Reshaping an antibody against general stress protein CsbD

The starting design is an antibody Fv set against a mostly helical face of CsbD, a general stress protein from Roseateles sp.

Target sequence, possibly one domain of the protein: MNHDRFQGQWAQFQGRAREQWGRLTVEDLAVVAGQREQLVRRLGVLYGIEFQEAEQQIRRWIRCAEHQARGSRLRT

Starting design: VH: EVQLVESGGGLVQPGGSLRLSCAASGFTYPIPYVHWVRQAPGKGLEWVAYINIILGITSYADSVKGRFTISADTSKNTAYLQMNSLRAEDTAVYYCARLEFSEEGQKYYWGQGTLVTVSS VL: DIQMTQSPSSLSASVGDRVTITCRASQSSDVAVAWYQQKPGKAPKLLIYSEGFLLSGVPSRFSGSRSGTDFTLTISSLQPEDFATYYCQQNSKYTRTFGQGTKVEIK

A model of the two together, with the target as the first chain:
């Protein structure tokens, strides 16, 4: 997954990031600022998880969020 | 200056027990997690166990479940692997490994390994 | 549990060759793959995580990719210092599994 794609996905879905990771603060979202590596780092600190595991959670979160956005458009 | 040091390896008979330690020094933060990985002589790597103190999670390879217990003492910055009911196939060099986040990037630290020999 | 089938078990190549090592996971979803290098008598060294991210200090001749359940490590131009054994490792739900390893010998 390249960095440009994550920056756009973050812009679209960041409002839901704290639902997925309840230990993130509003300040954490500002620090992440569309940078995938910063989210990986922050999840590592807050949850004690390795970067590969954090990456896995990010992939699942984005996949789920994109599926829900697609389903919502179809239902309107 | 940053080190992981394994200790507690040695020769033990089948059915015996041994406790390995992984002492961490020079890290900015206490150990939040550690892996144990082993390598039998002339063989490949095998993941053994994982502990995450922040999440309260332990996880084990199927080959060691019920016999090995991973734990940690954050006051000593040390992780442990208690190995019971040892078998010949547990003979290996045991490594502890930990990922550290820093402003310069991510670094993956391994100890030097400690040899466990299970033999009559 | 996810099984990792790594191939080949060994290969011989010349300096400058393109070398490809493959791992196959037993299932496709929620698998992330890392690649490790191990030289004789030393602990393993992580090269690549999440299929394609190089750790700081790893030469750009190393790359990783994914296609479904197939994960590939490529060395674009083999160097003498790349003589080593390479392992893939999967990460799924706090468990890990290594592949069997690939020994790369330089002619």
């Amino acid at each position: 997954m390249n960095h440009d794609r994550f920056q756009g996905q973050w812009a679209q879905f960041q409002g839901r990031a704290r639902e997925q990771w309840g230990r993130l603060t509003v300040e954490d979202l500002a620090v992440v600022a569309g940078q995938r590596e910063q989210l990986v780092r922050r999840l590592g600190v807050l949850y004690g998880i390795e970067f590969q595991e954090a990456e896995q959670q990010i992939r699942r979160w984005i996949r789920c969020a994109e599926h829900q956005a697609r389903g919502s458009r179809l239902r309107t | 200056e940053v080190q992981l040091v394994e200790s507690g390896g040695g020769l033990v008979q089948p059915g015996g027990s041994l406790r390995l330690s992984c002492a961490a020094s020079g890290f900015t933060y206490p150990i939040p997690y550690v892996h144990w990985v082993r390598q039998a002589p002339g063989k490949g790597l095998e993941w053994v166990a994982y502990i995450n103190i922040i999440l309260g999670i332990t996880s084990y390879a199927d080959s060691v479940k019920g016999r090995f217990t991973i734990s940690a003492d954050t006051s000593k910055n040390t992780a442990y692997l208690q190995m019971n009911s040892l078998r010949a196939e547990d003979t290996a060099v045991y490594y502890c490994a930990r990922l550290e986040f820093s402003e310069e990037g991510q670094k993956y630290y391994w100890g030097q390994g400690t040899l466990v020999t299970v033999s009559s | 549990d996810i099984q990792m089938t790594q191939s080949p078990s060994s290969l011989s190549a010349s300096v400058g060759d393109r070398v490809t090592i493959t791992c196959r996971a037993s299932q496709s979803s929620d698998v992330a793959v890392a690649w490790y290098q191990q030289k004789p008598g030393k602990a393993p060294k992580l090269l690549i995580y999440s299929e394609g991210f190089l750790l700081s200090g790893v030469p750009s001749r190393f790359s990783g990719s994914r296609s479904g359940t197939d994960f590939t490590l490529t060395i674009s131009s083999l160097q003498p210092e790349d003589f080593a054994t390479y392992y893939c490792q999967q990460n799924s739900k706090y468990t890990r599994t290594f592949g069997q390893g690939t020994k790369v010998e330089i002619k």

Binder residues are marked HC (heavy chain) or LC (light chain), numbered sequentially along each chain; unmarked residues belong to the target. The HC loops cover Tyr47 through Phe51, with HC His35 and LC Arg96 holding Glu50. The LC follows the adjoining helix, where LC Asp30 pairs with Arg60 and Arg63, and LC Glu51 with Arg59.

All structures and binding effects here are computed, not measured. Each round makes swaps in the best design so far and is compared with it.

Problem: HC Tyr33 lies against Gly48, Ile49 and Glu50, and LC Asn91 against Gln52. Is HC Y33K + LC N91L an upgrade?

Solution: Yes, a predicted upgrade, and both swaps are kept. HC Lys33 forms a salt bridge with Glu50, while LC Leu91 packs against it. Pairing that negative charge plausibly helps, though neither swap is tested alone.

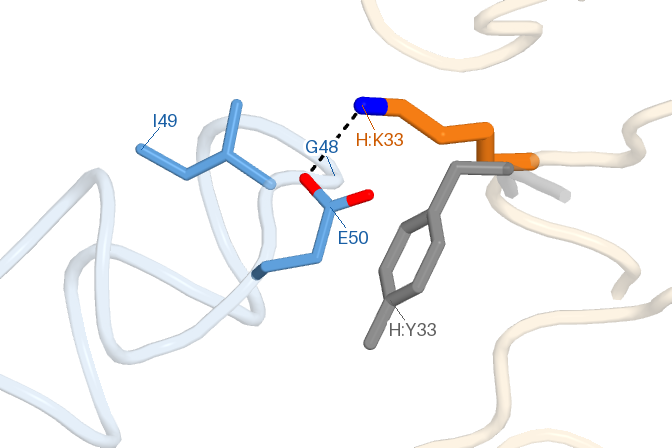
HC Y33K beside Gly48, Ile49 and Glu50, with the old side chain gray, the new one orange and target residues blue. Each close-up shows one of several predicted models, with close polar atoms joined by dashes; the description keeps to bonds found in a majority of the models.

Problem: LC Phe53 has no steady target contact. Does LC F53Y tend to improve or spoil predicted binding?

Solution: It is predicted to do neither and is dropped. The tyrosine only grazes Glu37 and Glu55, apparently too lightly to matter.

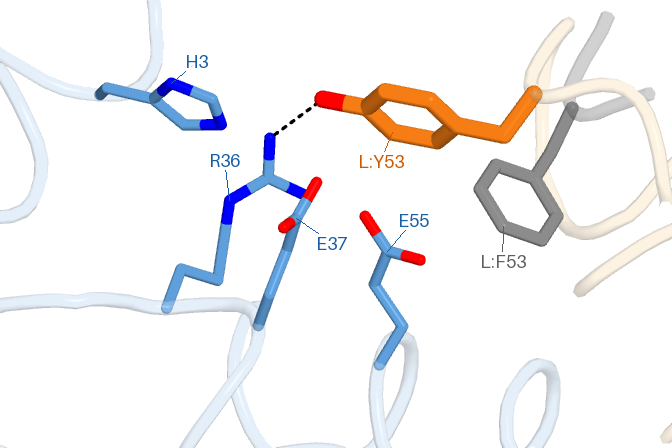
LC F53Y with His3, Arg36, Glu37 and Glu55.

Problem: HC Leu99 packs against Ile49, the HC Glu103 backbone hydrogen-bonds to Arg41, LC Ser50 brushes Gln52, and LC Arg96 bridges Glu50 and Glu53. Is weaker binding predicted for HC L99D + HC E103R + LC S50H + LC R96Y?

Solution: Yes, far weaker binding is predicted, and the swaps are discarded. No reliable pose emerges. Removing a positive charge and adding a negative one near Glu50 may be responsible.

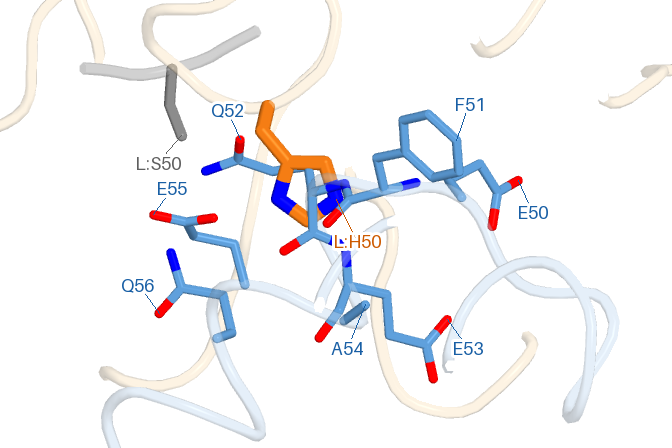
LC S50H, laid onto the earlier design's pose, with Glu50 through Gln56.

Problem: HC Tyr108 touches and hydrogen-bonds to Glu50, and LC Tyr49 rests on Gln52. Is HC Y108D + LC Y49F an upgrade?

Solution: No, a large predicted downgrade, with no dependable pose, so neither stays. Aspartate might repel Glu50, but the two effects cannot be separated.

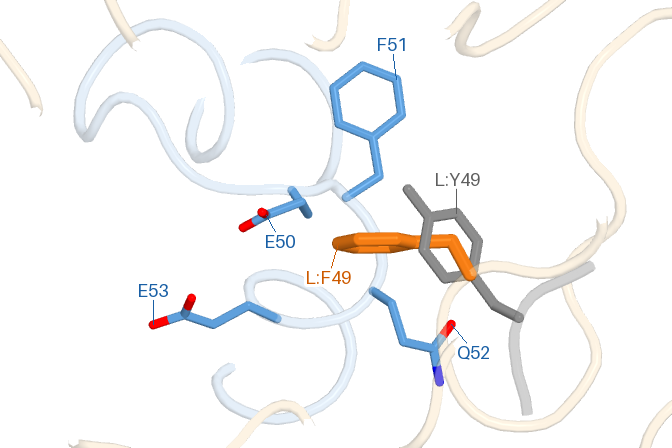
LC Y49F, laid onto the earlier design's pose, with Glu50 through Glu53.

Problem: LC Arg96 forms salt bridges with Glu50 and Glu53. Does LC R96Y alone tend to improve or spoil predicted binding?

Solution: It is predicted to spoil it badly and is dropped. The model finds no convincing pose, suggesting that this version of the interface depends on those salt bridges.

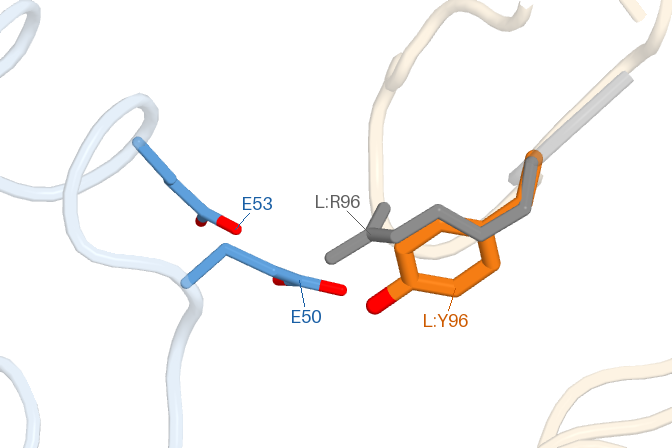
LC R96Y, laid onto the earlier design's pose, with Glu50 and Glu53.

Problem: HC Leu99 sits against Ile49. Is weaker binding expected from HC L99G?

Solution: Yes, weaker binding is predicted, so leucine stays. Glycine hardly reaches Glu50 or Phe51, the pose shifts, and HC Lys33 loses its salt bridge. A side chain here probably braces the surrounding contacts.

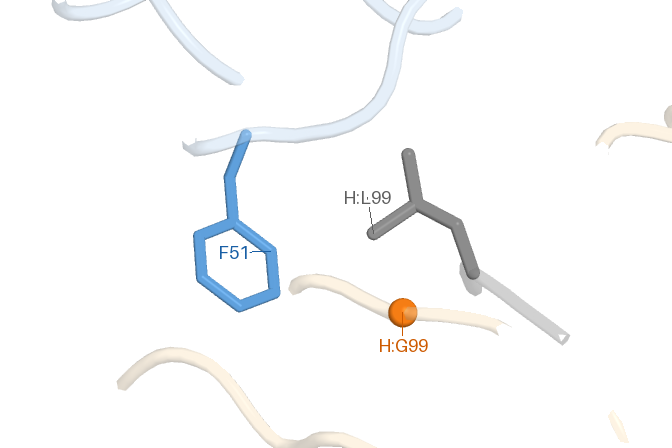
HC L99G near Phe51, with the old binder laid onto the new pose.

Problem: HC Ile54 touches Tyr47, HC Leu99 touches Ile49, HC Tyr108 hydrogen-bonds to Glu50, and LC Asp30 pairs with Arg60. Is HC I54Q + HC L99K + HC Y108F + LC D30E an upgrade?

Solution: No, a steep predicted downgrade, and all are discarded. Without a trustworthy pose the cause is unclear; lost nonpolar packing and the missing hydroxyl are both candidates.

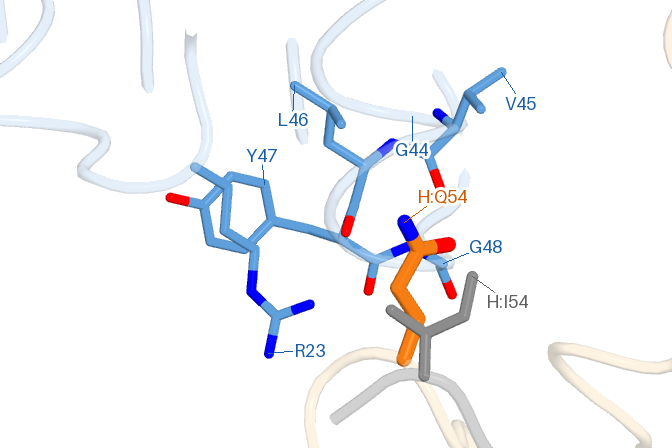
HC I54Q, laid onto the earlier design's pose, with Arg23 and Gly44 through Gly48.

Problem: LC Ala32 rests against Gln52. Does LC A32S tend to improve or spoil predicted binding?

Solution: It is predicted to improve it and is kept. Serine retains that contact and hydrogen-bonds to Gln56, although LC Glu51 loses its salt bridge to Arg59. A small hydroxyl seems well suited to these glutamines.

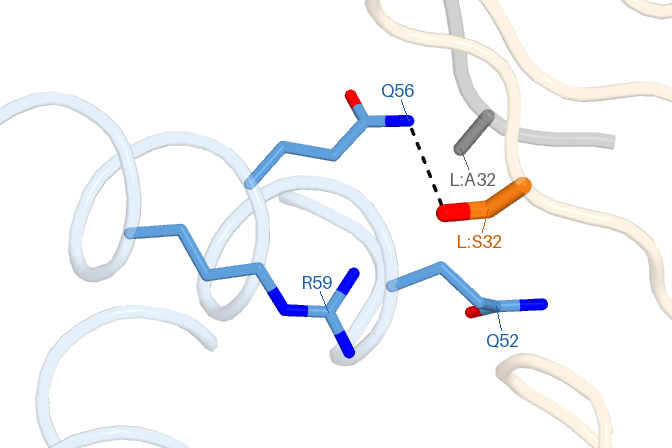
LC A32S with Gln52, Gln56 and Arg59.

Problem: HC Leu99 now contacts both Ile49 and Glu50. Is weaker binding predicted for HC L99V?

Solution: No, better binding is predicted, and valine carries forward. It packs against Glu50, as HC His35 now does, while HC Phe101 reaches Ile49. Valine may let its neighbors settle closer while supplying support that glycine cannot.

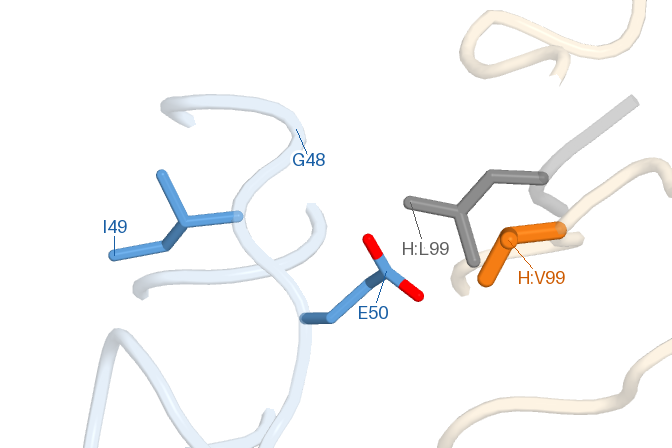
HC L99V with Gly48, Ile49 and Glu50.

Problem: HC Ile57 and LC Leu55 make no steady target contact, while LC Tyr49 and LC Phe53 touch Phe51. Is HC I57R + LC Y49S + LC F53Y + LC L55E an upgrade?

Solution: Yes, a predicted upgrade, and all are kept. HC Arg57 pairs with Glu53, and LC Tyr53 spreads over Glu37, Val40, Phe51 and Glu55. LC Ser49 still touches Phe51, which LC Glu55 only skims. The added charge pair and broader packing may both contribute.

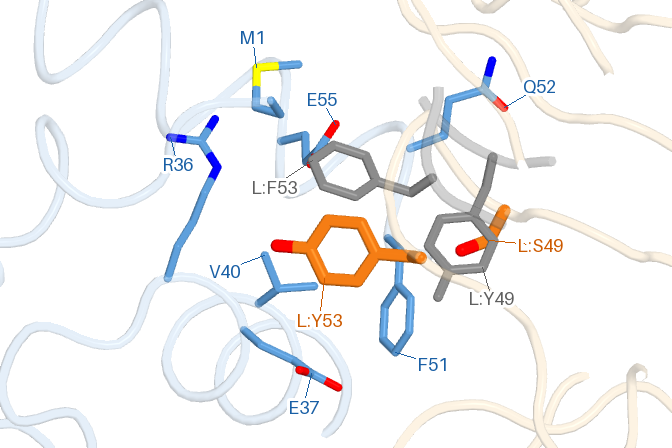
LC F53Y + LC Y49S with nearby residues including Glu37, Val40, Phe51 and Glu55.

Problem: HC Phe101 covers Gly44, Val45, Gly48, Ile49 and Glu50. LC Ser32 touches Gln52 and hydrogen-bonds to it through its own backbone. Does HC F101Y + LC S32A tend to improve or spoil predicted binding?

Solution: It is predicted to spoil it severely, so neither stays. Tyrosine hydrogen-bonds to the Gly48 and Glu50 backbone, but alanine loses the Gln52 bond, and HC His35 and HC Val99 stop packing against Glu50. The new bonds apparently cannot offset these losses.

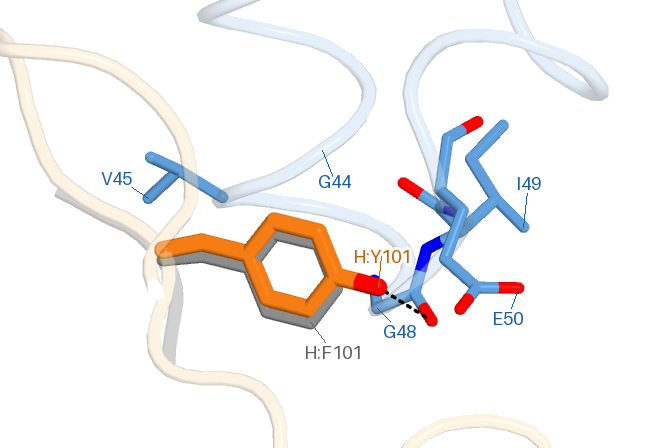
HC F101Y with Gly44, Val45, Gly48, Ile49 and Glu50.

Problem: HC Gly105 skims Arg41 and Phe51. HC Gln106 touches Glu50 and Phe51, hydrogen-bonding to the latter's backbone, and LC Leu91 contacts Gln52, Glu53 and Gln56. Is weaker binding expected from HC G105S + HC Q106L + LC L91F?

Solution: Yes, much weaker binding is predicted, and the set is dropped. Serine adds little and phenylalanine repeats the old contacts. HC Leu106 loses Glu50 and cannot make the hydrogen bond, a plausible but unisolated cause.

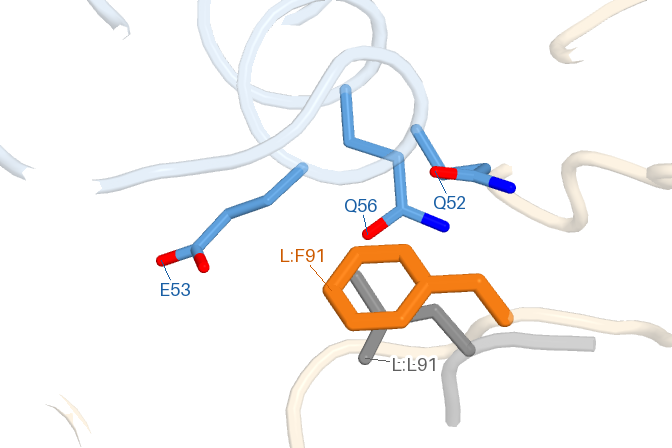
LC L91F with Gln52, Glu53 and Gln56.

Problem: HC Tyr29 has no steady target contact, LC Ser32 holds Gln52, and LC Arg96 now bridges only Glu50. Is HC Y29S + LC S32N + LC R96Y an upgrade?

Solution: Yes, a predicted upgrade, and all carry forward. HC Ser29 remains uninvolved, LC Asn32 hydrogen-bonds with Gln52, Gln56 and Arg59, and LC Tyr96 with Glu50. Unlike in round 5, the arginine has just one salt bridge to lose, and the asparagine's network may compensate.

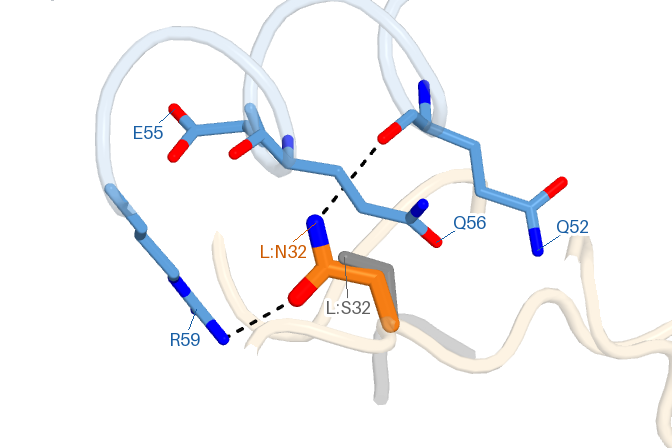
LC S32N with Gln52, Glu55, Gln56 and Arg59.

Problem: HC Phe101 covers the patch around Gly48, HC Gly105 skims Arg41 and Phe51, LC Asn32 bonds to Gln52, Gln56 and Arg59, and LC Tyr96 to Glu50. Does HC F101Y + HC G105Y + LC N32D + LC Y96H tend to improve or spoil predicted binding?

Solution: It is predicted to spoil it greatly and is discarded. The pose shifts, HC Tyr101 covers less, and HC Tyr105 hardly engages. LC Asp32 merely touches Gln52, while LC His96 and HC His35 make no hydrogen bond to Glu50. Losing so much polar bonding probably matters.

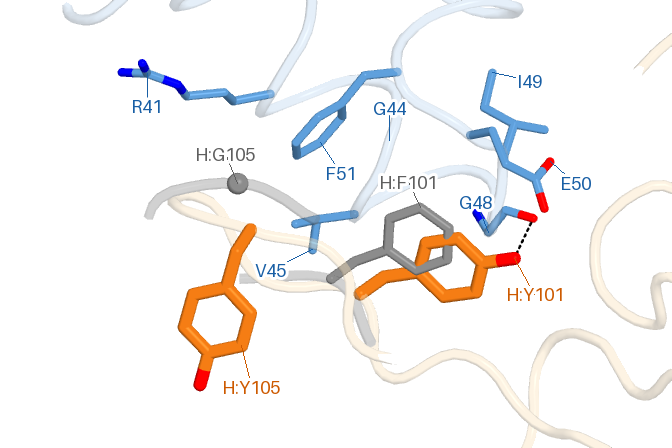
HC F101Y + HC G105Y with Arg41, Gly44, Val45 and Gly48 through Phe51.

Problem: LC Ala34 just brushes Gln52. Is weaker binding predicted for LC A34V?

Solution: No, comparable binding is expected, so alanine stays. Valine packs against Phe51 and Gln52, but LC Asn32 lets go of Gln56 and Arg59. Gains and losses seem to cancel.

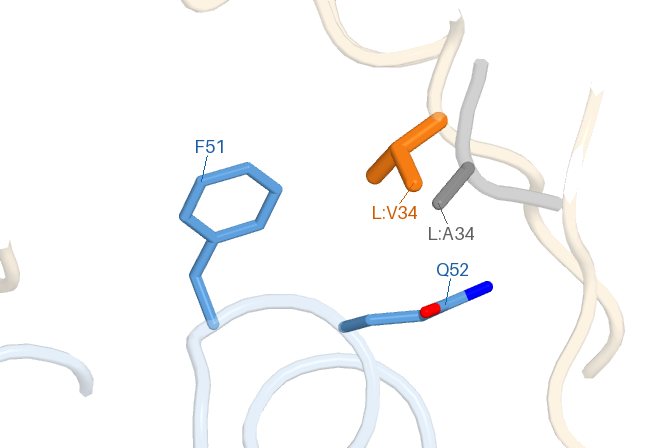
LC A34V with Phe51 and Gln52.

Problem: LC Val31 grazes Gln56 and Arg59, while LC Tyr53 covers Glu37, Val40, Phe51 and Glu55, hydrogen-bonding to the last. Is LC V31I + LC Y53T an upgrade?

Solution: No, more of a predicted sidegrade, and it is not kept. Isoleucine only grazes Gln56, and threonine has no steady contact. The ring appears dispensable, though renewed contacts from HC His35 and HC Arg57 may mask its loss.

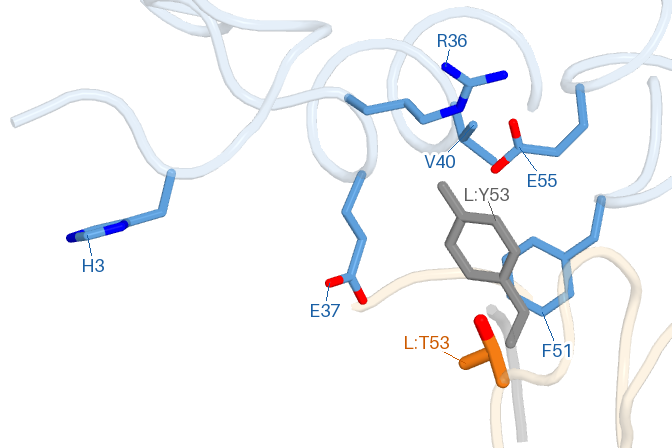
LC Y53T with nearby residues including Glu37, Val40, Phe51 and Glu55.

Problem: HC Tyr108 packs against Glu50 and hydrogen-bonds to it. Does HC Y108K tend to improve or spoil predicted binding?

Solution: It is predicted to do neither, so tyrosine stays. Lysine forms a salt bridge with Glu50, apparently an even trade.

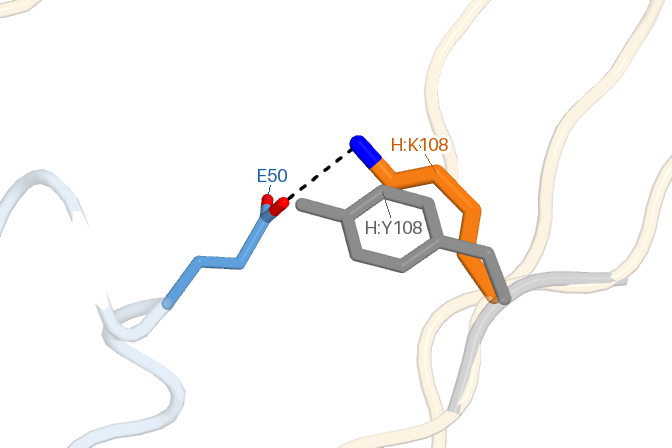
HC Y108K with Glu50.

The best design overall comes from round 13, with a confidently modelled interface and far better predicted binding than the start. It carries HC Y29S + Y33K + I57R + L99V and LC A32N + Y49S + F53Y + L55E + N91L + R96Y.

Final design: VH: EVQLVESGGGLVQPGGSLRLSCAASGFTSPIPKVHWVRQAPGKGLEWVAYINIILGRTSYADSVKGRFTISADTSKNTAYLQMNSLRAEDTAVYYCARVEFSEEGQKYYWGQGTLVTVSS VL: DIQMTQSPSSLSASVGDRVTITCRASQSSDVNVAWYQQKPGKAPKLLISSEGYLESGVPSRFSGSRSGTDFTLTISSLQPEDFATYYCQQLSKYTYTFGQGTKVEIK

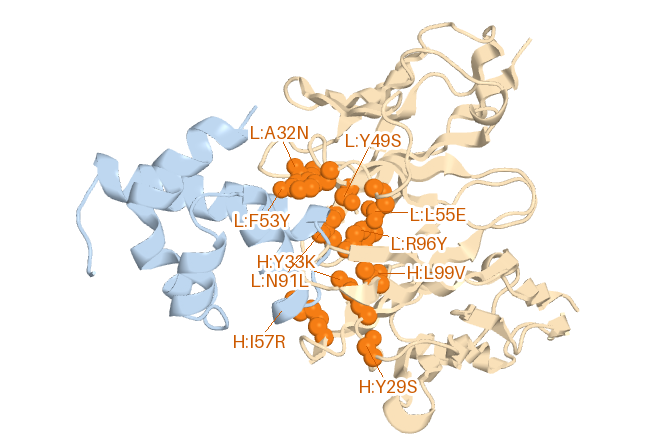
The final complex, with the target pale blue, the binder pale orange and side chains that differ from the start as orange spheres.

The predictions favor surrounding Glu50 with positive or hydrogen-bonding side chains: lysine at HC 33, histidine at HC 35, tyrosine or lysine at HC 108, and arginine or, in the right surroundings, tyrosine at LC 96. They favor nonpolar cover nearby, with compact valine at HC 99, phenylalanine at HC 101 over the Gly48 patch, and HC Ile54 and HC Leu55 on Tyr47.

Along the helix, they favor glutamine at HC 106 for the Phe51 backbone and a neutral polar residue, serine or asparagine, at LC 32 for Gln52 and Gln56. Acidic LC Asp30 and LC Glu51 match the target's arginines. Extra packing at LC 34 or LC 53 brings no clear predicted gain by itself. The predictions argue against glycine at HC 99 and, less firmly because those swaps come in groups, against acids near Glu50, tyrosine at HC 101, and removing the hydrogen bonds made by HC 106 and LC 32.